A tryptophan stands out at one end of this site on a secreted protein/lipoprotein from Streptomyces. From there the surface runs past a phenylalanine and along a charged helix to a cluster of aromatic side chains.

Target sequence: MGGCTASNSPASSKPSHAPTALSQSPRSPTDVRDGAVIAAYTSSWDAQTEAYSKASSAGTSLQKNTTFKALADVERDLAAMRKAGQVTTGRPVIRPRVVTVTHGSVPTATVVDCVDTTNWTLVDKASKRKVPLPTTRLITYVSTATLEQWGTMWMVTKLTAQEQAC

Starting design, an 89-residue minibinder: QKKPIFKRMMKYIEEEIGEYMTPEQKERFEKFMKAMMEAAEASDEEEDEEEDDAFFEELAQMNKEAMKLRGAVDPDNYTLEGLRVRKKQ

A model of the two together, with the target as the first chain:
């Protein structure tokens, strides 16, 4: 009876299904929608991380949750990395939050995130050595995303790295 | 279902890519988008999940092609935005 929902969110870790919360079930369509938006956004970043680790989106699920400018920008990064012989190791830590959700024939959502790249490293593919990076780069930065609901699936359509640390 | 998504795609391409296209490229994209919209209208009436996967793959490919036309997808001039790396000139 609650098994399928619990299996979908074990990564949330805190016993969000704990009785003391009293708000275990979604209280509104907004709560359910926000959860779906965050899940799609997270899936997009998981696929991006995999793609960056091999400088290619081939064999990843990137296109399932990422399209338009967001997909184009990632592919642009991947192409530059392939030309330079570079890949990433590790992974970013994300802390996304839904800011707005709008209605319409294609519902939209805005997500604001703090992307922490402390353990996300650019390396030369052949040697595995770290690529020197400017000391002025933002290791943590605010990211803003736009998502659109296509059918039942939320798609990340735009992903903008802000000039703002978090 | 698919028709609103195509309208969003057409708007996106017009807004983000349109000023970088030659008239010849605009005509090619308009013809392609019209064909895709007509296919999407037919698919809405007899939709199945395998057909939807192929539809979204075609959209992704078209998006890649459109971004190449923008000229902003040049690996030599690109900064790695996700890692906040700026390419040295």
């Amino acid at each position: 009876m609650g098994g399928c929902t619990a299996s979908n969110s074990p990564a949330s870790s805190k016993p969000s299904h704990a009785p003391t919360a009293l708000s275990q079930s979604p209280r509104s369509p907004t709560d359910v929608r926000d959860g779906a938006v965050i899940a799609a956004y997270t899936s997009s970043w998981d696929a991006q991380t995999e793609a960056y680790s091999k400088a290619s989106s081939a064999g990843t699920s990137l296109q399932k949750n990422t399209t338009f400018k967001a997909l184009a920008d990632v592919e642009r990064d991947l192409a530059a990395m392939r030309k330079a012989g570079q890949v990433t190791t590790g992974r970013p830590v994300i802390r996304p939050r839904v800011v707005t959700v709008t209605h319409g024939s294609v519902p939209t959502a805005t997500v604001v995130d703090c992307v922490d790249t402390t353990n996300w490293t650019l390396v030369d593919k052949a040697s595995k050595r770290k690529v020197p990076l400017p000391t002025t780069r933002l290791i943590t930065y605010v990211s803003t995303a736009t998502l659109e609901q296509w059918g039942t699936m939320w798609m990340v359509t735009k992903l903008t790295a802000q000039e703002q640390a978090c | 279902q698919k028709k609103p998504i195509f309208k969003r795609m057409m708007k996106y391409i017009e807004e983000e890519i349109g000023e970088y296209m030659t008239p010849e490229q605009k005509e090619r994209f308009e013809k392609f988008m019209k064909a895709m919209m007509e296919a999407a209208e037919a698919s809405d009436e007899e939709e199945d999940e395998e057909e939807d996967d192929a539809f979204f793959e075609e959209l992704a490919q078209m998006n890649k092609e459109a971004m190449k036309l923008r000229g902003a997808v040049d690996p030599d001039n690109y900064t790695l935005e996700g890692l906040r790396v700026r390419k040295k000139q």

Every structure here is computed rather than measured, as is every gain, loss and neutral result. Residue names such as W150, the tryptophan above, belong to the target unless marked as the binder's, while "position" always refers to the binder. Each variant is made from the incumbent, the best design so far, and compared with it.

Q: What follows from Y to M at position 12 in helix 1, with R to H at position 70 and P to K at position 75 in the C-terminal loop?

A: The variant is predicted to bind more weakly and is dropped. The tyrosine lay against F68 and K69 and hydrogen-bonded to the K69 backbone, the arginine paired with D73, and the proline rested on A79 and A80. Losing ring packing may matter, but the variant has no reliable pose, and no single mutation can be blamed.

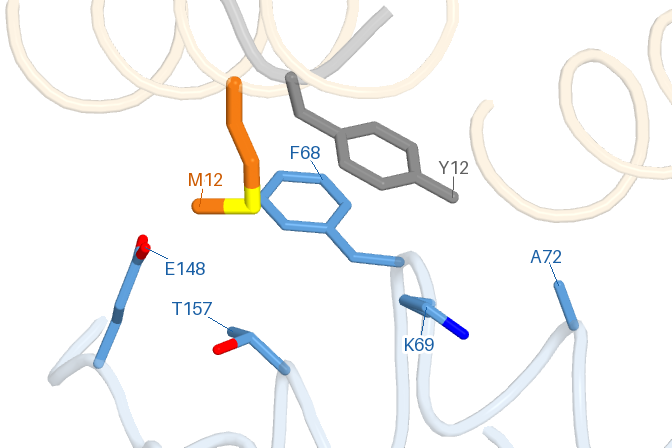
Y to M at position 12, overlaid on the earlier pose near F68, K69 and A72, with the old side chain gray, the new one orange and target residues blue. In every panel, a dashed line is a polar contact in that particular model; the description keeps to bonds found in a majority of the models.

Q: How does R to Q at position 8, in helix 1, fare?

A: Predicted affinity is lower, so arginine stays. It touched V106 and formed a salt bridge with E148. Glutamine's placement is uncertain, but a neutral amide cannot make that charge pair, which probably explains the loss.

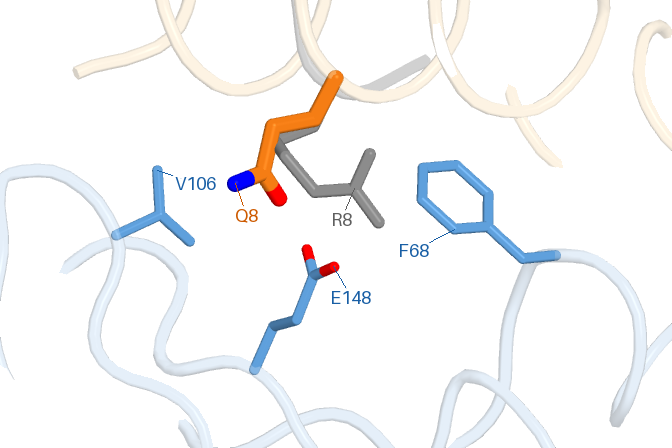
R to Q at position 8, beside F68, V106 and E148.

Q: What about I to E at position 5, a turn earlier?

A: This variant is predicted to bind worse and is set aside. Isoleucine offered W150 a hydrophobic surface. The new pose is unclear, though a carboxylate that prefers water is plausibly a poor partner for the indole face.

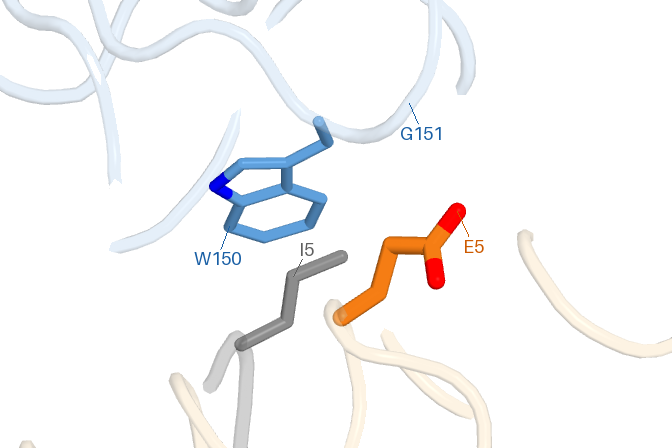
I to E at position 5, beside W150 and G151.

Q: What does R to H at loop position 70 do alone?

A: Predicted affinity is about the same, and the incumbent stands. Arginine paired with D73 but also sat near the positive K69 and R76, so attraction and repulsion may roughly cancel. Histidine cannot be placed with confidence. The result points to position 12 or 75 as the likelier source of the first variant's loss.

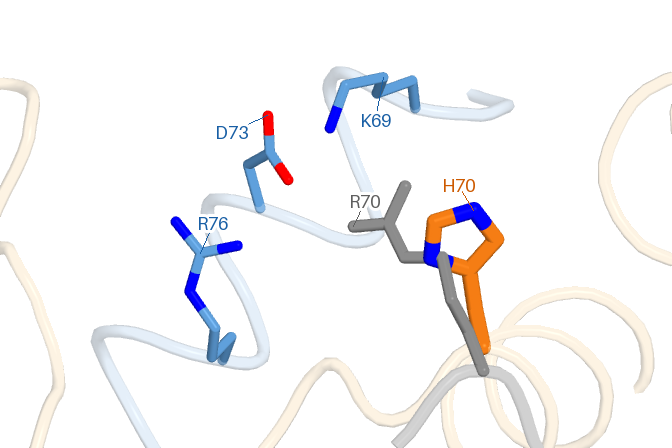
R to H at position 70, among K69, D73 and R76.

Q: How do R to Y at position 8 and R to L at loop position 84 fare together?

A: The pair is predicted to bind more weakly, and neither is kept. The first arginine paired with E148, and the second lay against Y141 and A161. No dependable pose emerges. Losing the charge at position 8 would fit the glutamine result, although the leucine may contribute.

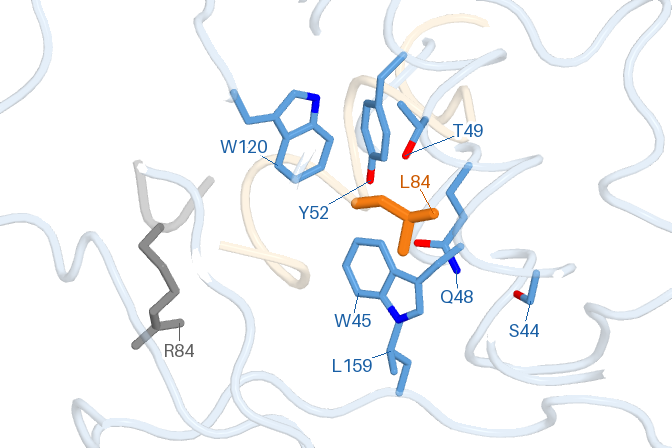
R to L at position 84, overlaid on the earlier pose near W45, Y52 and W120.

Q: What comes of I to V at position 5, E to K at position 16, also in helix 1, and R to E at position 70?

A: Predicted affinity is lower, leaving the incumbent in place. Valine has less surface than isoleucine to offer W150. The other mutations reverse charges, one that only grazed K69 and one that paired with D73. Without a trustworthy pose, their effects remain guesses.

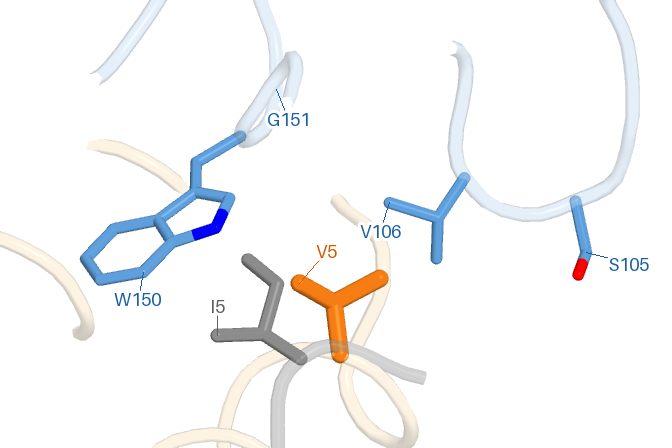
I to V at position 5, near V106 and W150.

Q: What is the effect of N to E at position 63, in helix 3?

A: The variant is predicted to bind far more tightly and becomes the incumbent. Asparagine touched F68 and hydrogen-bonded to its backbone. Glutamate keeps that bond, adds one to T67, and lies against T67 and L71. Its longer reach and strongly accepting carboxylate probably suit this target loop. Elsewhere, the binder's Q1 gains hydrogen bonds to the target backbone, while positions 59 and 64 lose their packing against W150 and E75 respectively.

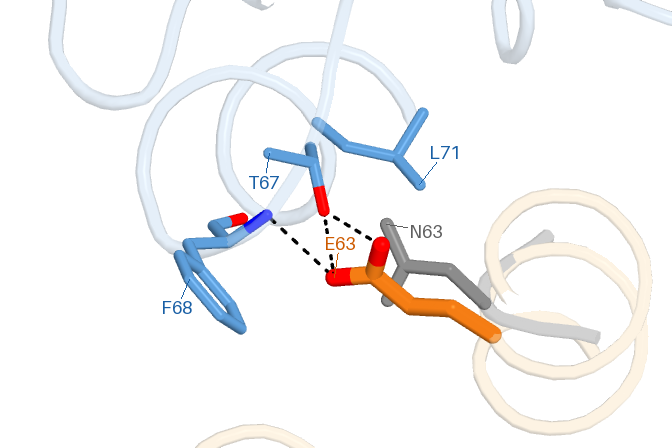
N to E at position 63, with the old binder overlaid on the new pose near T67, F68 and L71.

Q: Next door in helix 3, what does K to W at position 64 do?

A: Predicted affinity is far lower, and the mutation is discarded. Lysine only brushed Q63, so lost contacts do not explain the drop. The bulky indole might keep the helix from seating, but there is no reliable pose to show it.

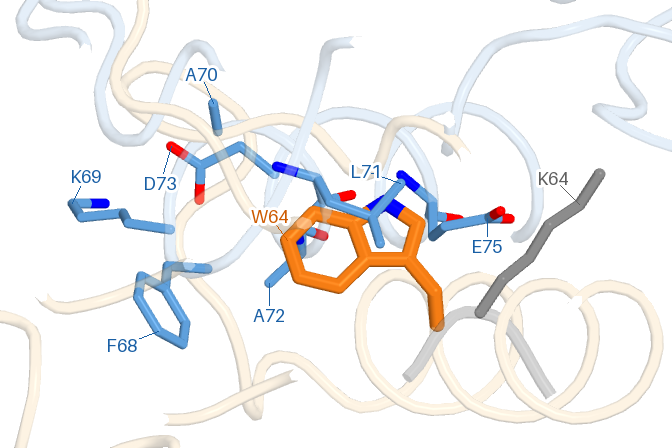
K to W at position 64, overlaid on the earlier pose near L71, A72 and E75.

Q: Consider Q to L at position 1, F to V at position 56 in helix 3, and L to R at loop position 80. What results?

A: The variant is predicted to bind much worse and is rejected. The N-terminal glutamine hydrogen-bonded to the backbones of S105, Q149 and G151, phenylalanine covered W150 and G151, and leucine touched D77. The new arrangement is unresolved, and any of these mutations could be responsible.

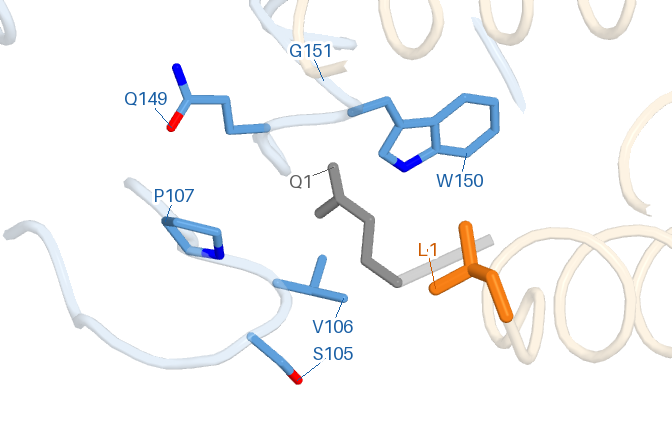
Q to L at position 1, overlaid on the earlier pose near S105, Q149 and G151.

Q: How about Y to L at position 12, with D to T at position 53 and K to L at position 64 in helix 3?

A: Predicted affinity is much lower, so the incumbent remains. Tyrosine packed against and hydrogen-bonded to F68, and aspartate did likewise with T152. These seem larger sacrifices than the lysine's glancing contact with Q63, but the variant cannot be confidently positioned to check.

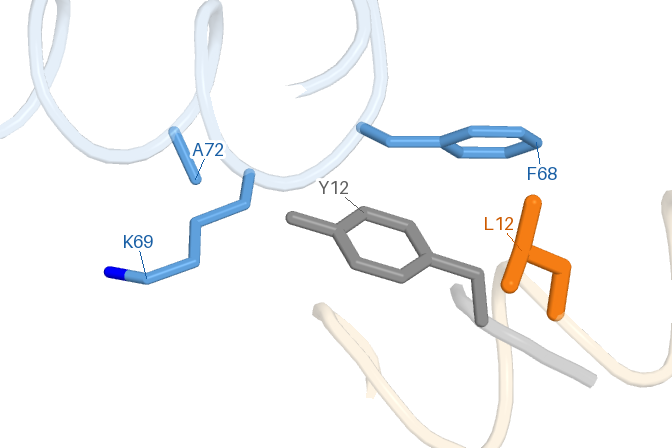
Y to L at position 12, overlaid on the earlier pose near F68, K69 and A72.

Q: In the C-terminal loop, what do R to M at position 70 and G to V at position 82 do?

A: The variant is predicted to bind better, and both carry forward. Methionine removes a positive charge near R76 and settles against A72, E75 and R76. Valine retains glycine's backbone hydrogen bond to Y141 and reaches W45, Y52 and W120. Filling this aromatic pocket is an attractive explanation, though neither mutation is tested alone.

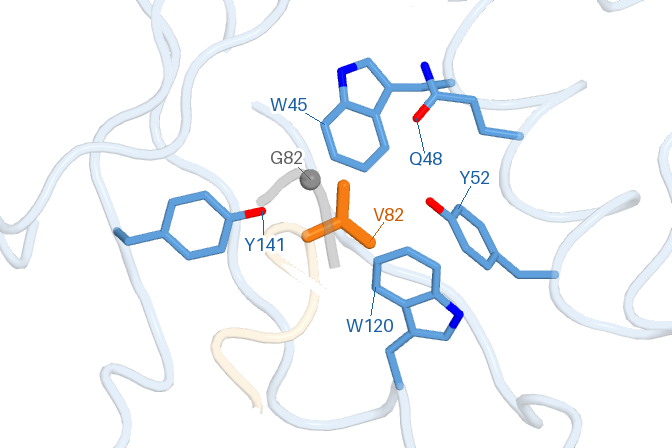
G to V at position 82, among W45, Y52, W120 and Y141.

Q: What follows from Q to N at position 1, K to A at position 64 and T to I at loop position 79?

A: Predicted affinity is higher, making this the incumbent. Asparagine keeps the bond to the S105 backbone but loses those to Q149 and G151. Alanine touches Q63 as lysine did, and isoleucine, like threonine, only skims D77. The binder's L80 gains contact with Y52 while other packing is lost, so the contacts offer no clear explanation.

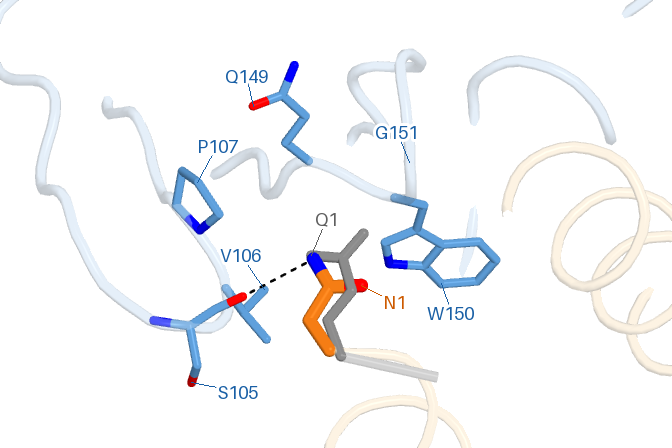
Q to N at position 1, near S105, Q149 and G151.

Q: What about Y to F at position 12, Q to E at position 61 in helix 3, and D to E at loop position 76?

A: The variant is predicted to bind about as well and is not adopted. Phenylalanine preserves ring contact with F68 and A72 without the bond to the K69 backbone. Position 61 loses its hydrogen bond to Q63, and position 76 has no stable partner either way. These bonds appear dispensable, unless gains elsewhere offset them.

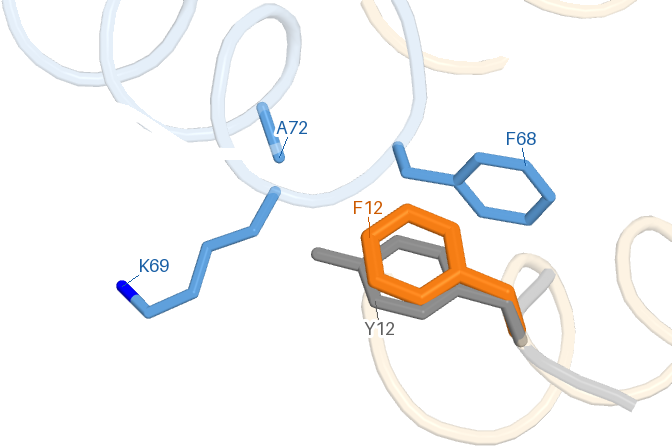
Y to F at position 12, beside F68, K69 and A72.

Q: How does the loop respond to Y to H at position 78, E to H at position 81 and R to D at position 84?

A: The variant is predicted to bind more tightly and takes over as incumbent. Positions 78 and 81 previously made only faint contact, and both now hydrogen-bond to D77. The first histidine also rests on R76 and A80, the second on D73 and V74, an acidic neighbourhood that probably suits it better than glutamate. Aspartate gives up arginine's contacts with Y141, A161 and E163 and touches L133, while the binder's V85 gains backbone pairing with L138. The credit belongs to the set.

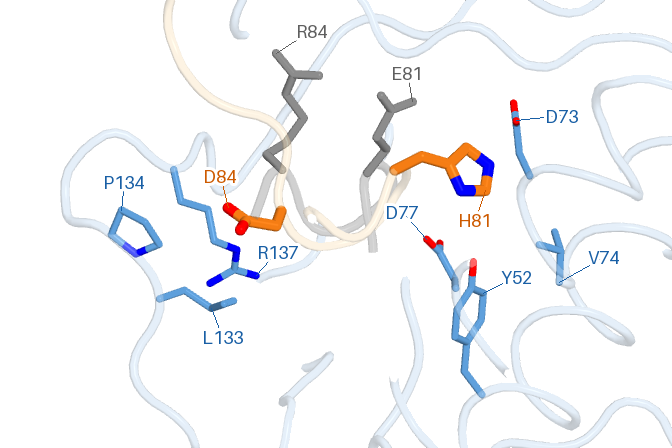
R to D at position 84 and E to H at position 81, near D73, V74, D77 and L133.

Q: What is the effect of M to I at position 9 in helix 1, with L to F at position 59 and E to R at position 63 in helix 3?

A: Predicted affinity is far lower, and none is retained. Isoleucine keeps methionine's contacts with F68 and W150, and phenylalanine meets W150 more fully than leucine did. Arginine still reaches T67 and L71 and adds a bond to Q63, but loses the F68 backbone bond. Given glutamate's earlier effect, position 63 is the leading suspect, though it is not isolated here.

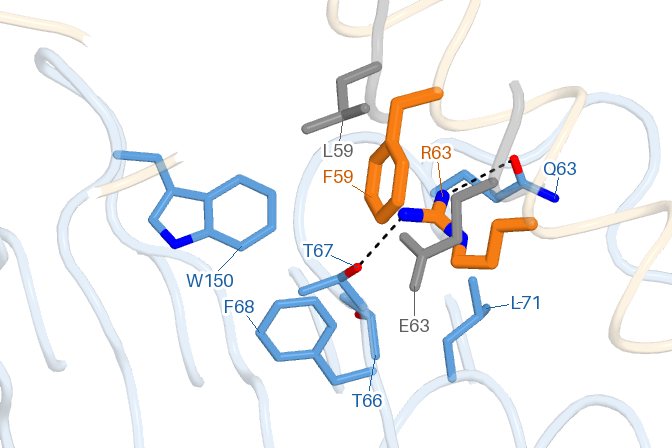
E to R at position 63 and L to F at position 59, near Q63, T67, F68 and W150.

Q: What does L to S at loop position 83 do?

A: The variant is predicted to bind worse, so leucine stays. It nestled against W120 and L122 while its backbone hydrogen-bonded to R137. Serine makes only marginal contacts, suggesting that this patch needs a larger hydrophobic side chain.

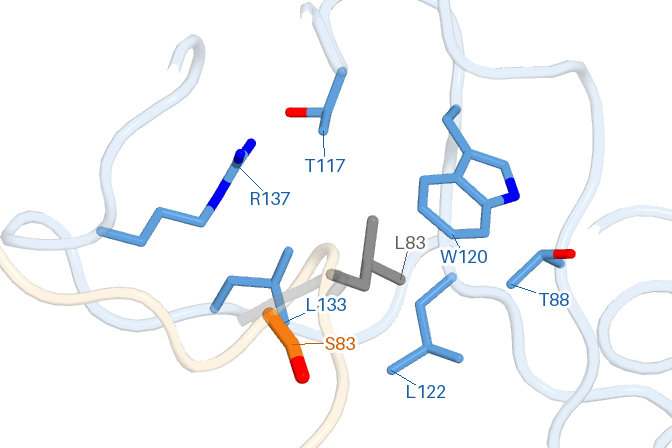
L to S at position 83, near W120, L122 and R137.

Q: How does Y to F at position 12 fare alone?

A: Predicted affinity is essentially unchanged, and tyrosine is retained. Both rings lie against F68, K69 and A72. The hydrogen bond to the K69 backbone disappears at no evident cost, implying that the hydroxyl adds little.

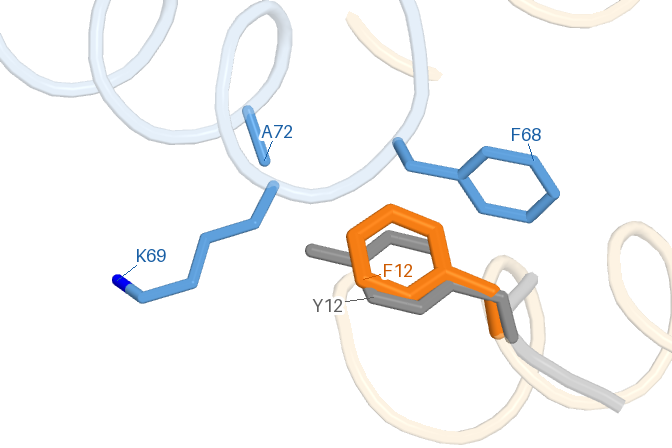
Y to F at position 12, against F68, K69 and A72.

Q: In helix 1, what comes of I to P at position 5 and E to S at position 16?

A: The variant is predicted to bind far more weakly and is dropped. Proline loses isoleucine's hold on V106 and W150, and serine trades a salt bridge with R76 for contact with F68. Positions 8 and 9 also lose packing, suggesting that the helix shifts, perhaps because proline distorts it.

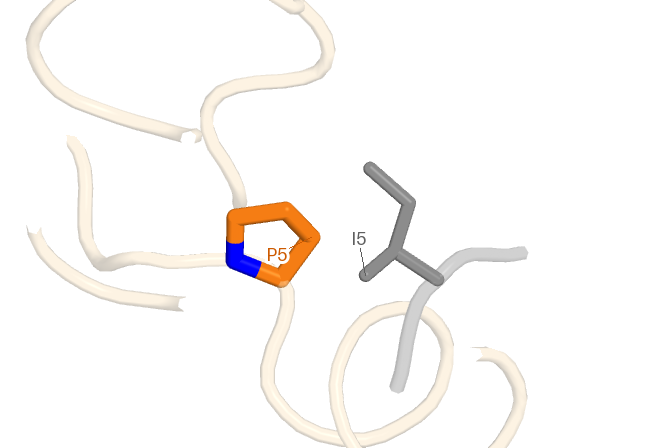
I to P at position 5, with the old binder overlaid on the new pose and no target residue near enough to draw.

The best design overall is the variant that introduced the loop histidines at positions 78 and 81, and it is predicted to bind far more tightly than the start. Its new binder residues are N1, E63, A64, M70, H78, I79, H81, V82 and D84.

Final sequence: NKKPIFKRMMKYIEEEIGEYMTPEQKERFEKFMKAMMEAAEASDEEEDEEEDDAFFEELAQMEAEAMKLMGAVDPDNHILHVLDVRKKQ

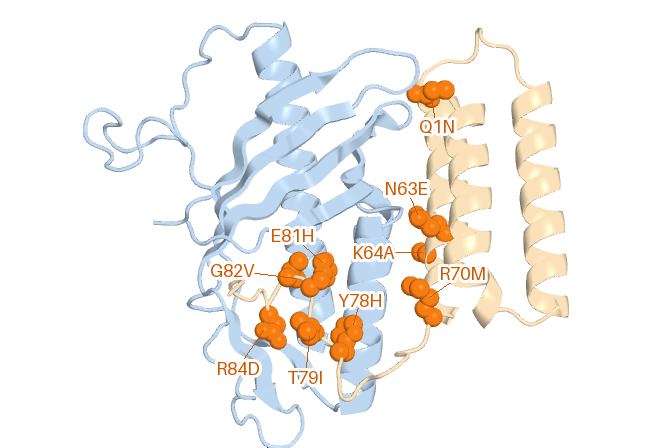
The final complex, with the target pale blue, the binder pale orange and side chains that differ from the start as orange spheres.

The predictions most clearly favor glutamate at position 63, hydrogen-bonding to T67 and the F68 backbone. On helix 1 they favor a hydrophobic side chain at position 5 for W150, arginine at position 8 for E148, and probably an aromatic ring at position 12 for F68. In the loop they favor leucine at position 83 against W120 and L122. Grouped mutations also support valine at position 82 in the aromatic pocket, methionine at position 70, and histidines at positions 78 and 81 beside D77. The predictions argue against glutamate at position 5, tryptophan at position 64, serine at position 83 and loss of the charge at position 8, and less directly against proline at position 5 and arginine at position 63.